# A nanobody against the strands and loops of a cupin

How does a binder grip a surface that water already suits well? Our site, on a cupin from Alkalicoccobacillus, mixed acidic and small polar side chains with a few hydrophobic ones. Any polar group buried there would lose its water and need a new partner.

The target sequence: MEVFRFGPETGKPIRQFESQALMSKICHTTSETRMSCVHLDTDGLIGFHEAKVPQLMLVVSGNATVSTADKTDEVGVGDAVFWKEGEHHQTTSTIGMTALIIESETLNPNLLRK

The starting nanobody: QVQLQESGGGSVQPGGSLTLSCAASGYTSGIIEMGWFRQAPGKENEGVAAINIKTGTATYADSVKGRFTISRDNAKDTVYLRMNSLKPEDTAIYYCASTVRDRAANKFPRYWGQGTQVTVSS

Every structure and outcome here was computed, so take them as plausible predictions that no experiment has checked. Residues are numbered sequentially along each chain, without an antibody numbering scheme. All mutations were in the binder, and each mutant was compared with the baseline, the best design up to that point.

## 1. Thr99 to Ser, Arg103 to Asn

We began in CDR3, where Thr99 packed against and hydrogen-bonded to the target's Gln90, and Arg103 formed a salt bridge with its Asp43. With Ser and Asn engineered in, the target was predicted to find the binder a far looser partner.

No reliable pose emerged. Losing a methyl group, a positive charge or both may have been responsible, and the baseline stayed.

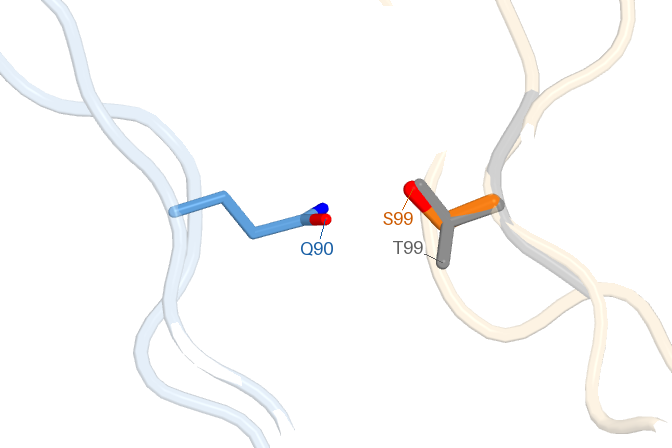
Thr99 to Ser near the target's Gln90, overlaid on the baseline pose, with the old side chain gray, the new one orange and target residues blue. Only one of the repeated predictions is pictured each time, with dashes for its possible hydrogen bonds; the text goes by what most predictions agree on, which may be fewer bonds.

## 2. Thr59 to Ala, Thr99 to Ser

This mutant paired Ser99 with Ala in place of CDR2's Thr59, which hydrogen-bonded to the backbone of the target's Phe48. Relative to the baseline, the pair made a much poorer predicted binder.

Its position on the target was uncertain. Alanine has no hydroxyl to offer, but the change at 99 could equally have done the damage.

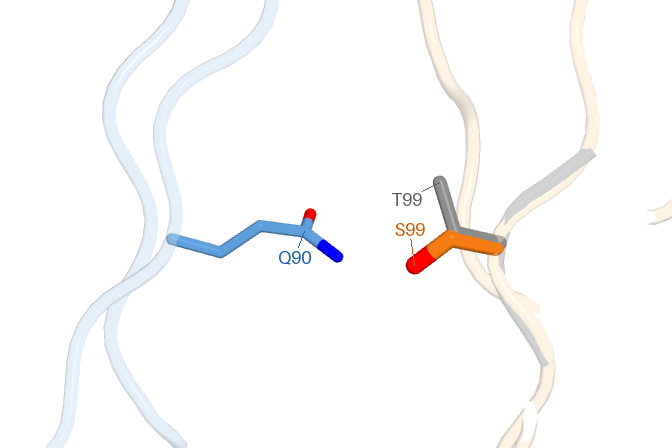
Thr99 to Ser, overlaid on the baseline pose beside the target's Gln90.

## 3. Ile32 to Leu, Arg101 to Lys

Ile32, in CDR1, rested on the target's Leu45, while Arg101, in CDR3, packed against its Asp43 and made a salt bridge there. When it came to Leu and Lys at these positions, computed binding got worse.

Lys101 kept both interactions, but Leu32 only grazed Leu45. That suggested a packing loss from moving the side chain's branch, although a cost from lysine could not be excluded.

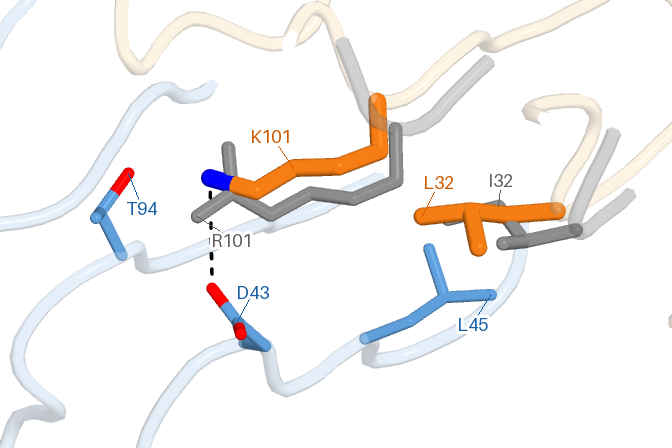
Arg101 to Lys and Ile32 to Leu, with the target's Asp43, Leu45 and Thr94.

## 4. Ile32 to Trp, Arg110 to Val

Here Ile32, the neighbor of the target's Leu45, became Trp, and CDR3's Arg110, which hydrogen-bonded to the backbone of the target's Thr68, became Val. With these installed, the target was expected to find the binder a tighter partner, and the mutant became the baseline.

Trp32 packed on the target's Leu45 and Asp43 and hydrogen-bonded to the Asp43 backbone, while Val110 merely brushed its Ser67 and Gln90. Elsewhere, binder Glu33 reached target Leu45 and binder Arg101 reached target Thr94. Binder Asp62 lost a backbone hydrogen bond to target Glu50, and a repulsion between binder Lys65 and target Lys52 disappeared. An indole, with its broad face and NH donor, plausibly suited this mixed patch, but neither mutation was tested alone.

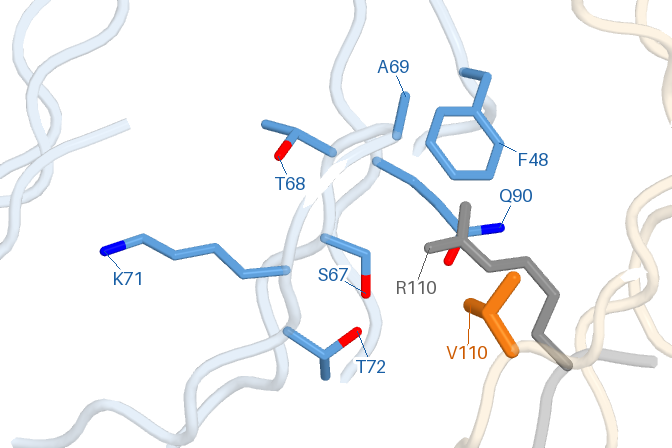
Arg110 to Val, with target residues including Ser67, Thr68 and Gln90.

## 5. Ala50 to Phe

Ala50, in CDR2, scarcely reached the target's Phe48. Against the baseline, Phe here made a better predicted binder, and it was carried forward with Trp32 and Val110.

The new ring packed on Phe48, and the binder's framework Phe37 gained contact with the target's His88. Covering an aromatic side chain probably outweighed the loss of binder Thr59's hydrogen bond to the Phe48 backbone.

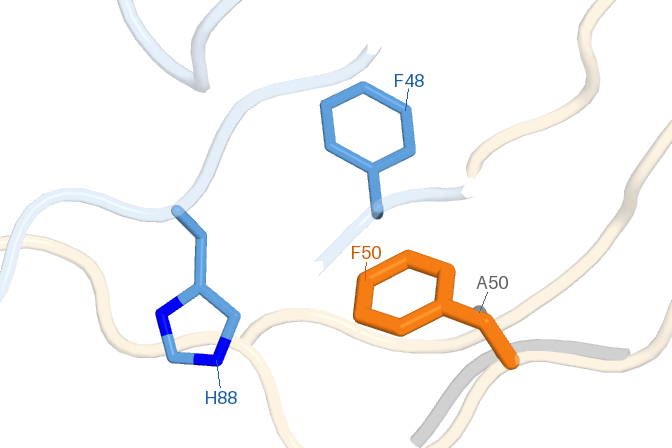
Ala50 to Phe, with the target's Phe48 and His88.

## 6. Thr99 to Phe

Thr99 still packed and hydrogen-bonded against the target's Gln90. With Phe in its place, modelled binding got much worse.

The mutant could not be placed convincingly. A phenyl ring cannot replace the hydroxyl's hydrogen bond, and it may also have been too large.

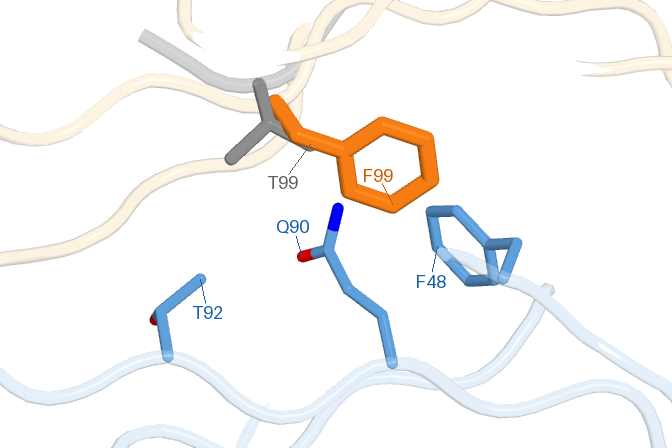
Thr99 to Phe, overlaid on the baseline pose near the target's Phe48, Gln90 and Thr92.

## 7. Glu33 to Tyr

Glu33, in CDR1, lay against the target's Leu45 and Gly47 and hydrogen-bonded to its Gln90 and the backbone of its Phe48. With Tyr built in, the target was predicted to find a much looser partner.

Tyr33 kept the packing but neither hydrogen bond. Binder Trp32 also lost its bond to target Asp43, and binder Phe37 left target His88. A new hydrogen bond from binder Asn45 to target Asp70 apparently could not make up for the carboxylate.

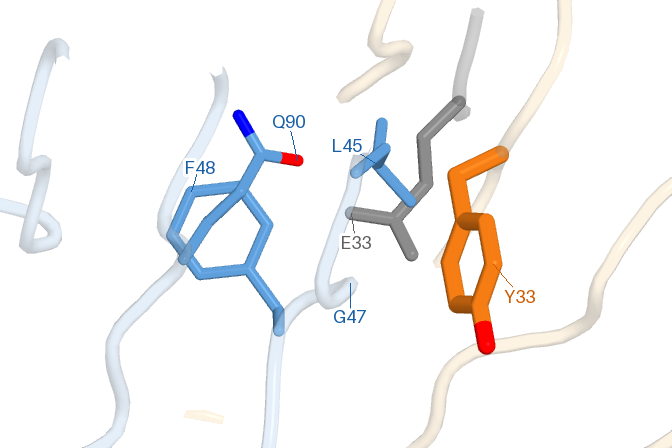
Glu33 to Tyr, with the target's Leu45, Gly47, Phe48 and Gln90.

## 8. Thr59 to Gln, Phe108 to Gln

Thr59 now hardly touched the target's Phe48, whereas Phe108, in CDR3, lay across its Asp43, Thr92, Ser93 and Thr94. Compared with the baseline, Gln at both positions made a far poorer binder in the prediction.

There was no dependable pose. Trading a broadly packed ring for a flexible amide seemed the likelier cause, though the two mutations were not separated.

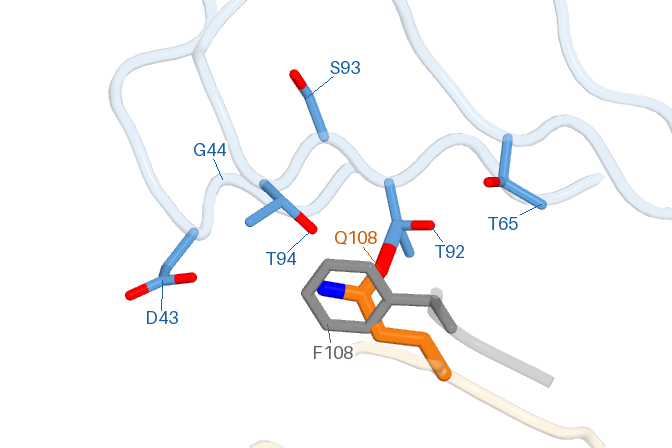
Phe108 to Gln, with target residues including Asp43, Thr92, Ser93 and Thr94.

## 9. Arg103 to His, Lys107 to Arg

Within CDR3, Arg103 was salt-bridged to the target's Asp43, and Lys107 only skimmed its Glu74 and Thr94. As for His and Arg in their places, predicted binding fell sharply.

No trustworthy arrangement was found. Histidine is shorter than arginine and mostly neutral, so a lost salt bridge was a reasonable suspect, without clearing Arg107.

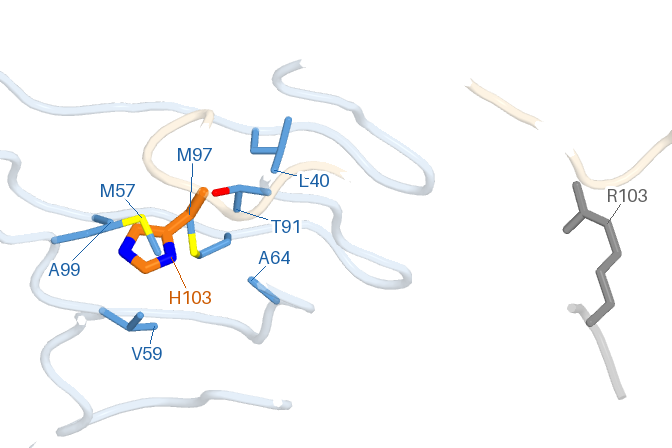
Arg103 to His, overlaid on the baseline pose, with target residues including Leu40, Met57 and Met97.

## 10. Phe50 to Leu, Thr99 to Ser

These mutations replaced Phe50, packed on the target's Phe48, and Thr99, bonded to its Gln90. Given Leu and Ser, the target was expected to find the binder a far looser partner.

The pose was unresolved. Every mutant carrying Ser99 had fared badly, hinting that threonine's methyl mattered, but each had a second mutation, here the removal of an aromatic ring.

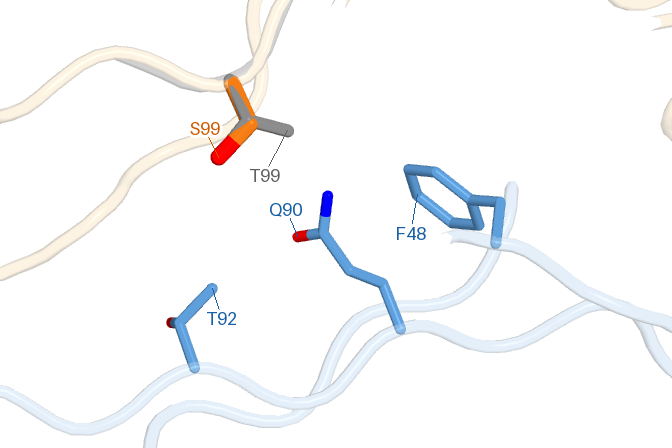
Thr99 to Ser, overlaid on the baseline pose near the target's Phe48, Gln90 and Thr92.

## 11. Asn52 to Phe

Asn52, in CDR2, made only glancing contact with the target's Leu45. Relative to the baseline, Phe made the nanobody a poorer predicted binder.

The ring did pack on the target's Leu45 and Gly47, and other contacts appeared, including binder Thr59's former hydrogen bond. However, binder Trp32 lost its bond to target Asp43, the binder's own Gly47 lost a backbone bond to target His88, and binder Arg101 left target Thr94. The added bulk may have shifted the interface at a net cost.

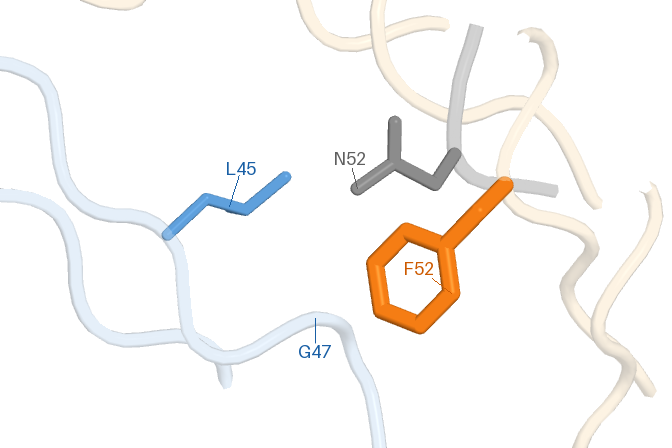
Asn52 to Phe, with the target's Leu45 and Gly47.

## 12. Phe50 to Trp

Phe50 sat against the target's Phe48. When it came to Trp here, computed binding got far worse.

No credible pose remained to explain why. Since Phe had outperformed Ala, perhaps this space welcomed a phenyl ring but could not fit an indole.

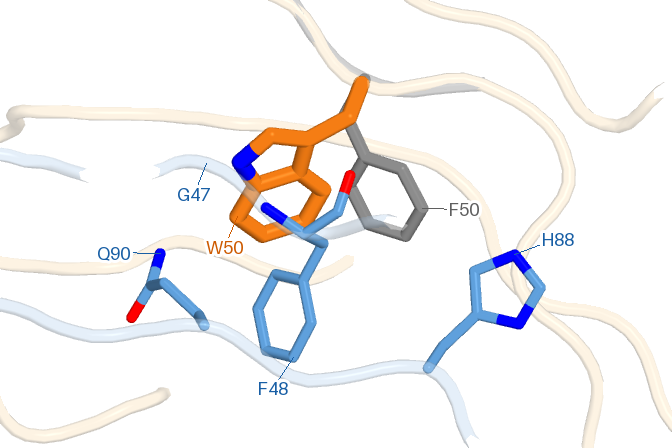
Phe50 to Trp, overlaid on the baseline pose near the target's Gly47, Phe48, His88 and Gln90.

## 13. Asn106 to Thr, Phe108 to Ser

In CDR3, Asn106 rested on the target's Thr94, and Phe108 covered its Asp43 and Thr92 through Thr94. With Thr and Ser introduced, the target was predicted to find a much looser partner.

The binder's placement was again uncertain. Serine could hardly cover what the ring had, although Thr106 may have contributed.

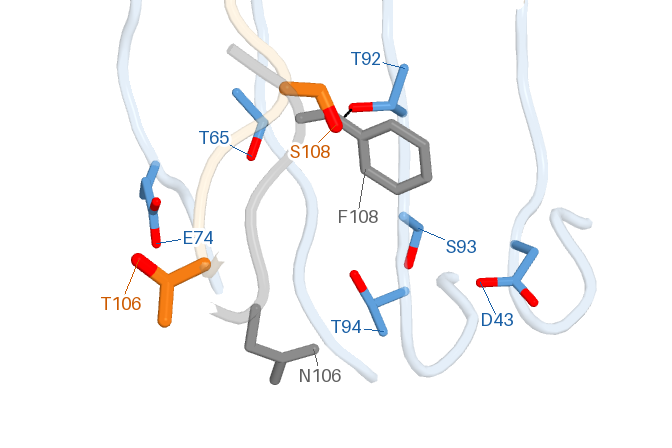
Phe108 to Ser and Asn106 to Thr, with target residues including Asp43, Thr92, Ser93 and Thr94.

## 14. Glu33 to His

Glu33 hydrogen-bonded to the target's Gln90 and Phe48 backbone. Measured against the baseline, His there made a much poorer binder in the model.

His33 packed on the target's Leu45, Gly47 and Phe48, and binder Val110 also reached Phe48. But both hydrogen bonds vanished, and binder Trp32 lost its Asp43 bond and Leu45 packing on the target. Polarity alone seemed insufficient without glutamate's geometry or charge.

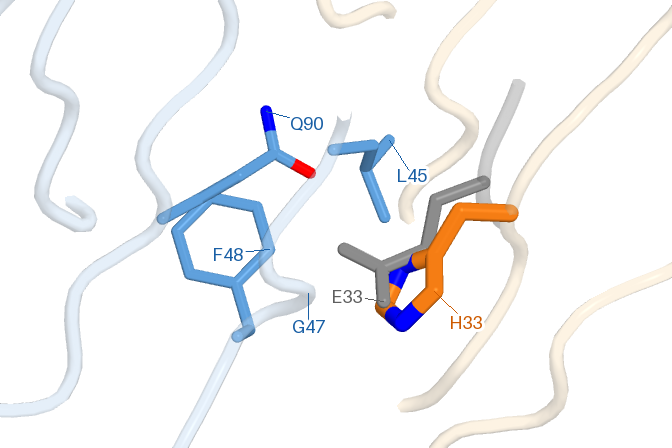
Glu33 to His, with the target's Leu45, Gly47, Phe48 and Gln90.

## 15. Phe50 to Met, Phe108 to Leu

Phe50 met the target's Phe48, and Phe108 its Asp43 and Thr92 through Thr94. With Met and Leu substituted, expected binding dropped steeply.

No pose could be trusted. Both replacements were hydrophobic, so flat aromatic shape probably mattered at one position or both.

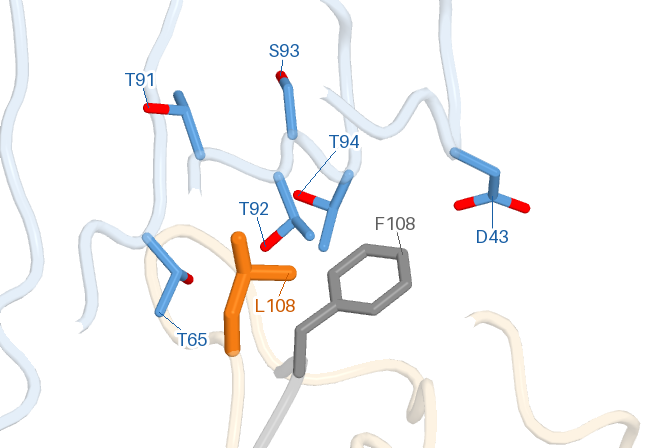
Phe108 to Leu, overlaid on the baseline pose, with target residues including Asp43, Thr92, Ser93 and Thr94.

## 16. Glu33 to Ile

This mutation put Ile where Glu33 packed on the target's Leu45 and Gly47 and bonded to its Phe48 backbone and Gln90. The target was predicted to find this mutant a far looser partner.

Ile33 kept only the Leu45 contact. Binder Val110 reached target Phe48, but binder Trp32 lost the same interactions as with His33. Like Tyr and His, Ile seemed to cost both glutamate's hydrogen bonds and the seating of its neighbor.

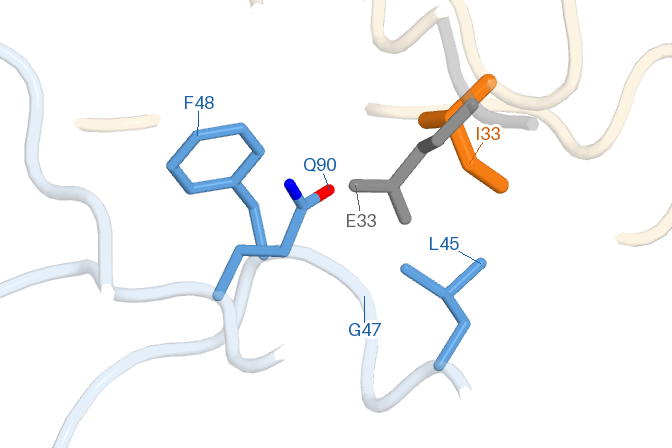
Glu33 to Ile, with the target's Leu45, Gly47, Phe48 and Gln90.

## What this target wants

The best design was mutant 5, carrying Ile32 to Trp, Ala50 to Phe and Arg110 to Val. It was predicted to bind far better than the starting nanobody, with moderate confidence in the interface.

Its sequence: QVQLQESGGGSVQPGGSLTLSCAASGYTSGIWEMGWFRQAPGKENEGVAFINIKTGTATYADSVKGRFTISRDNAKDTVYLRMNSLKPEDTAIYYCASTVRDRAANKFPVYWGQGTQVTVSS

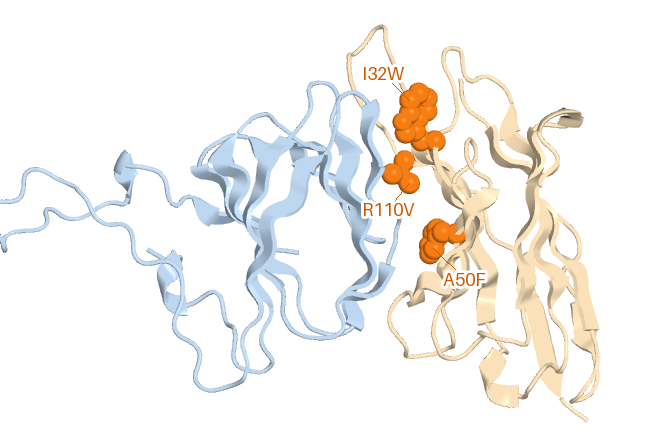
The final complex, with the target pale blue, the binder pale orange and side chains that differ from the start as orange spheres.

The predictions favored a polar core on the binder: Glu33 bonding to the target's Phe48 backbone and Gln90, and a small hydroxyl-bearing Thr99 also meeting Gln90. Around it they favored aromatic rings, most clearly Phe50 against the target's Phe48. Evidence from paired mutations also supported Trp32 over the target's Asp43 and Leu45, Phe108 over its Thr92 through Thr94, and arginines at 101 and 103 beside its Asp43. Position 110 could do without arginine, at least alongside Trp32.

The predictions argued against replacing Glu33, putting Phe at 52 or 99, or enlarging Phe50 to Trp, and more tentatively against removing the ring at 108 or the charge at 103. Added bulk was favored only where it fitted and left the central hydrogen bonds intact.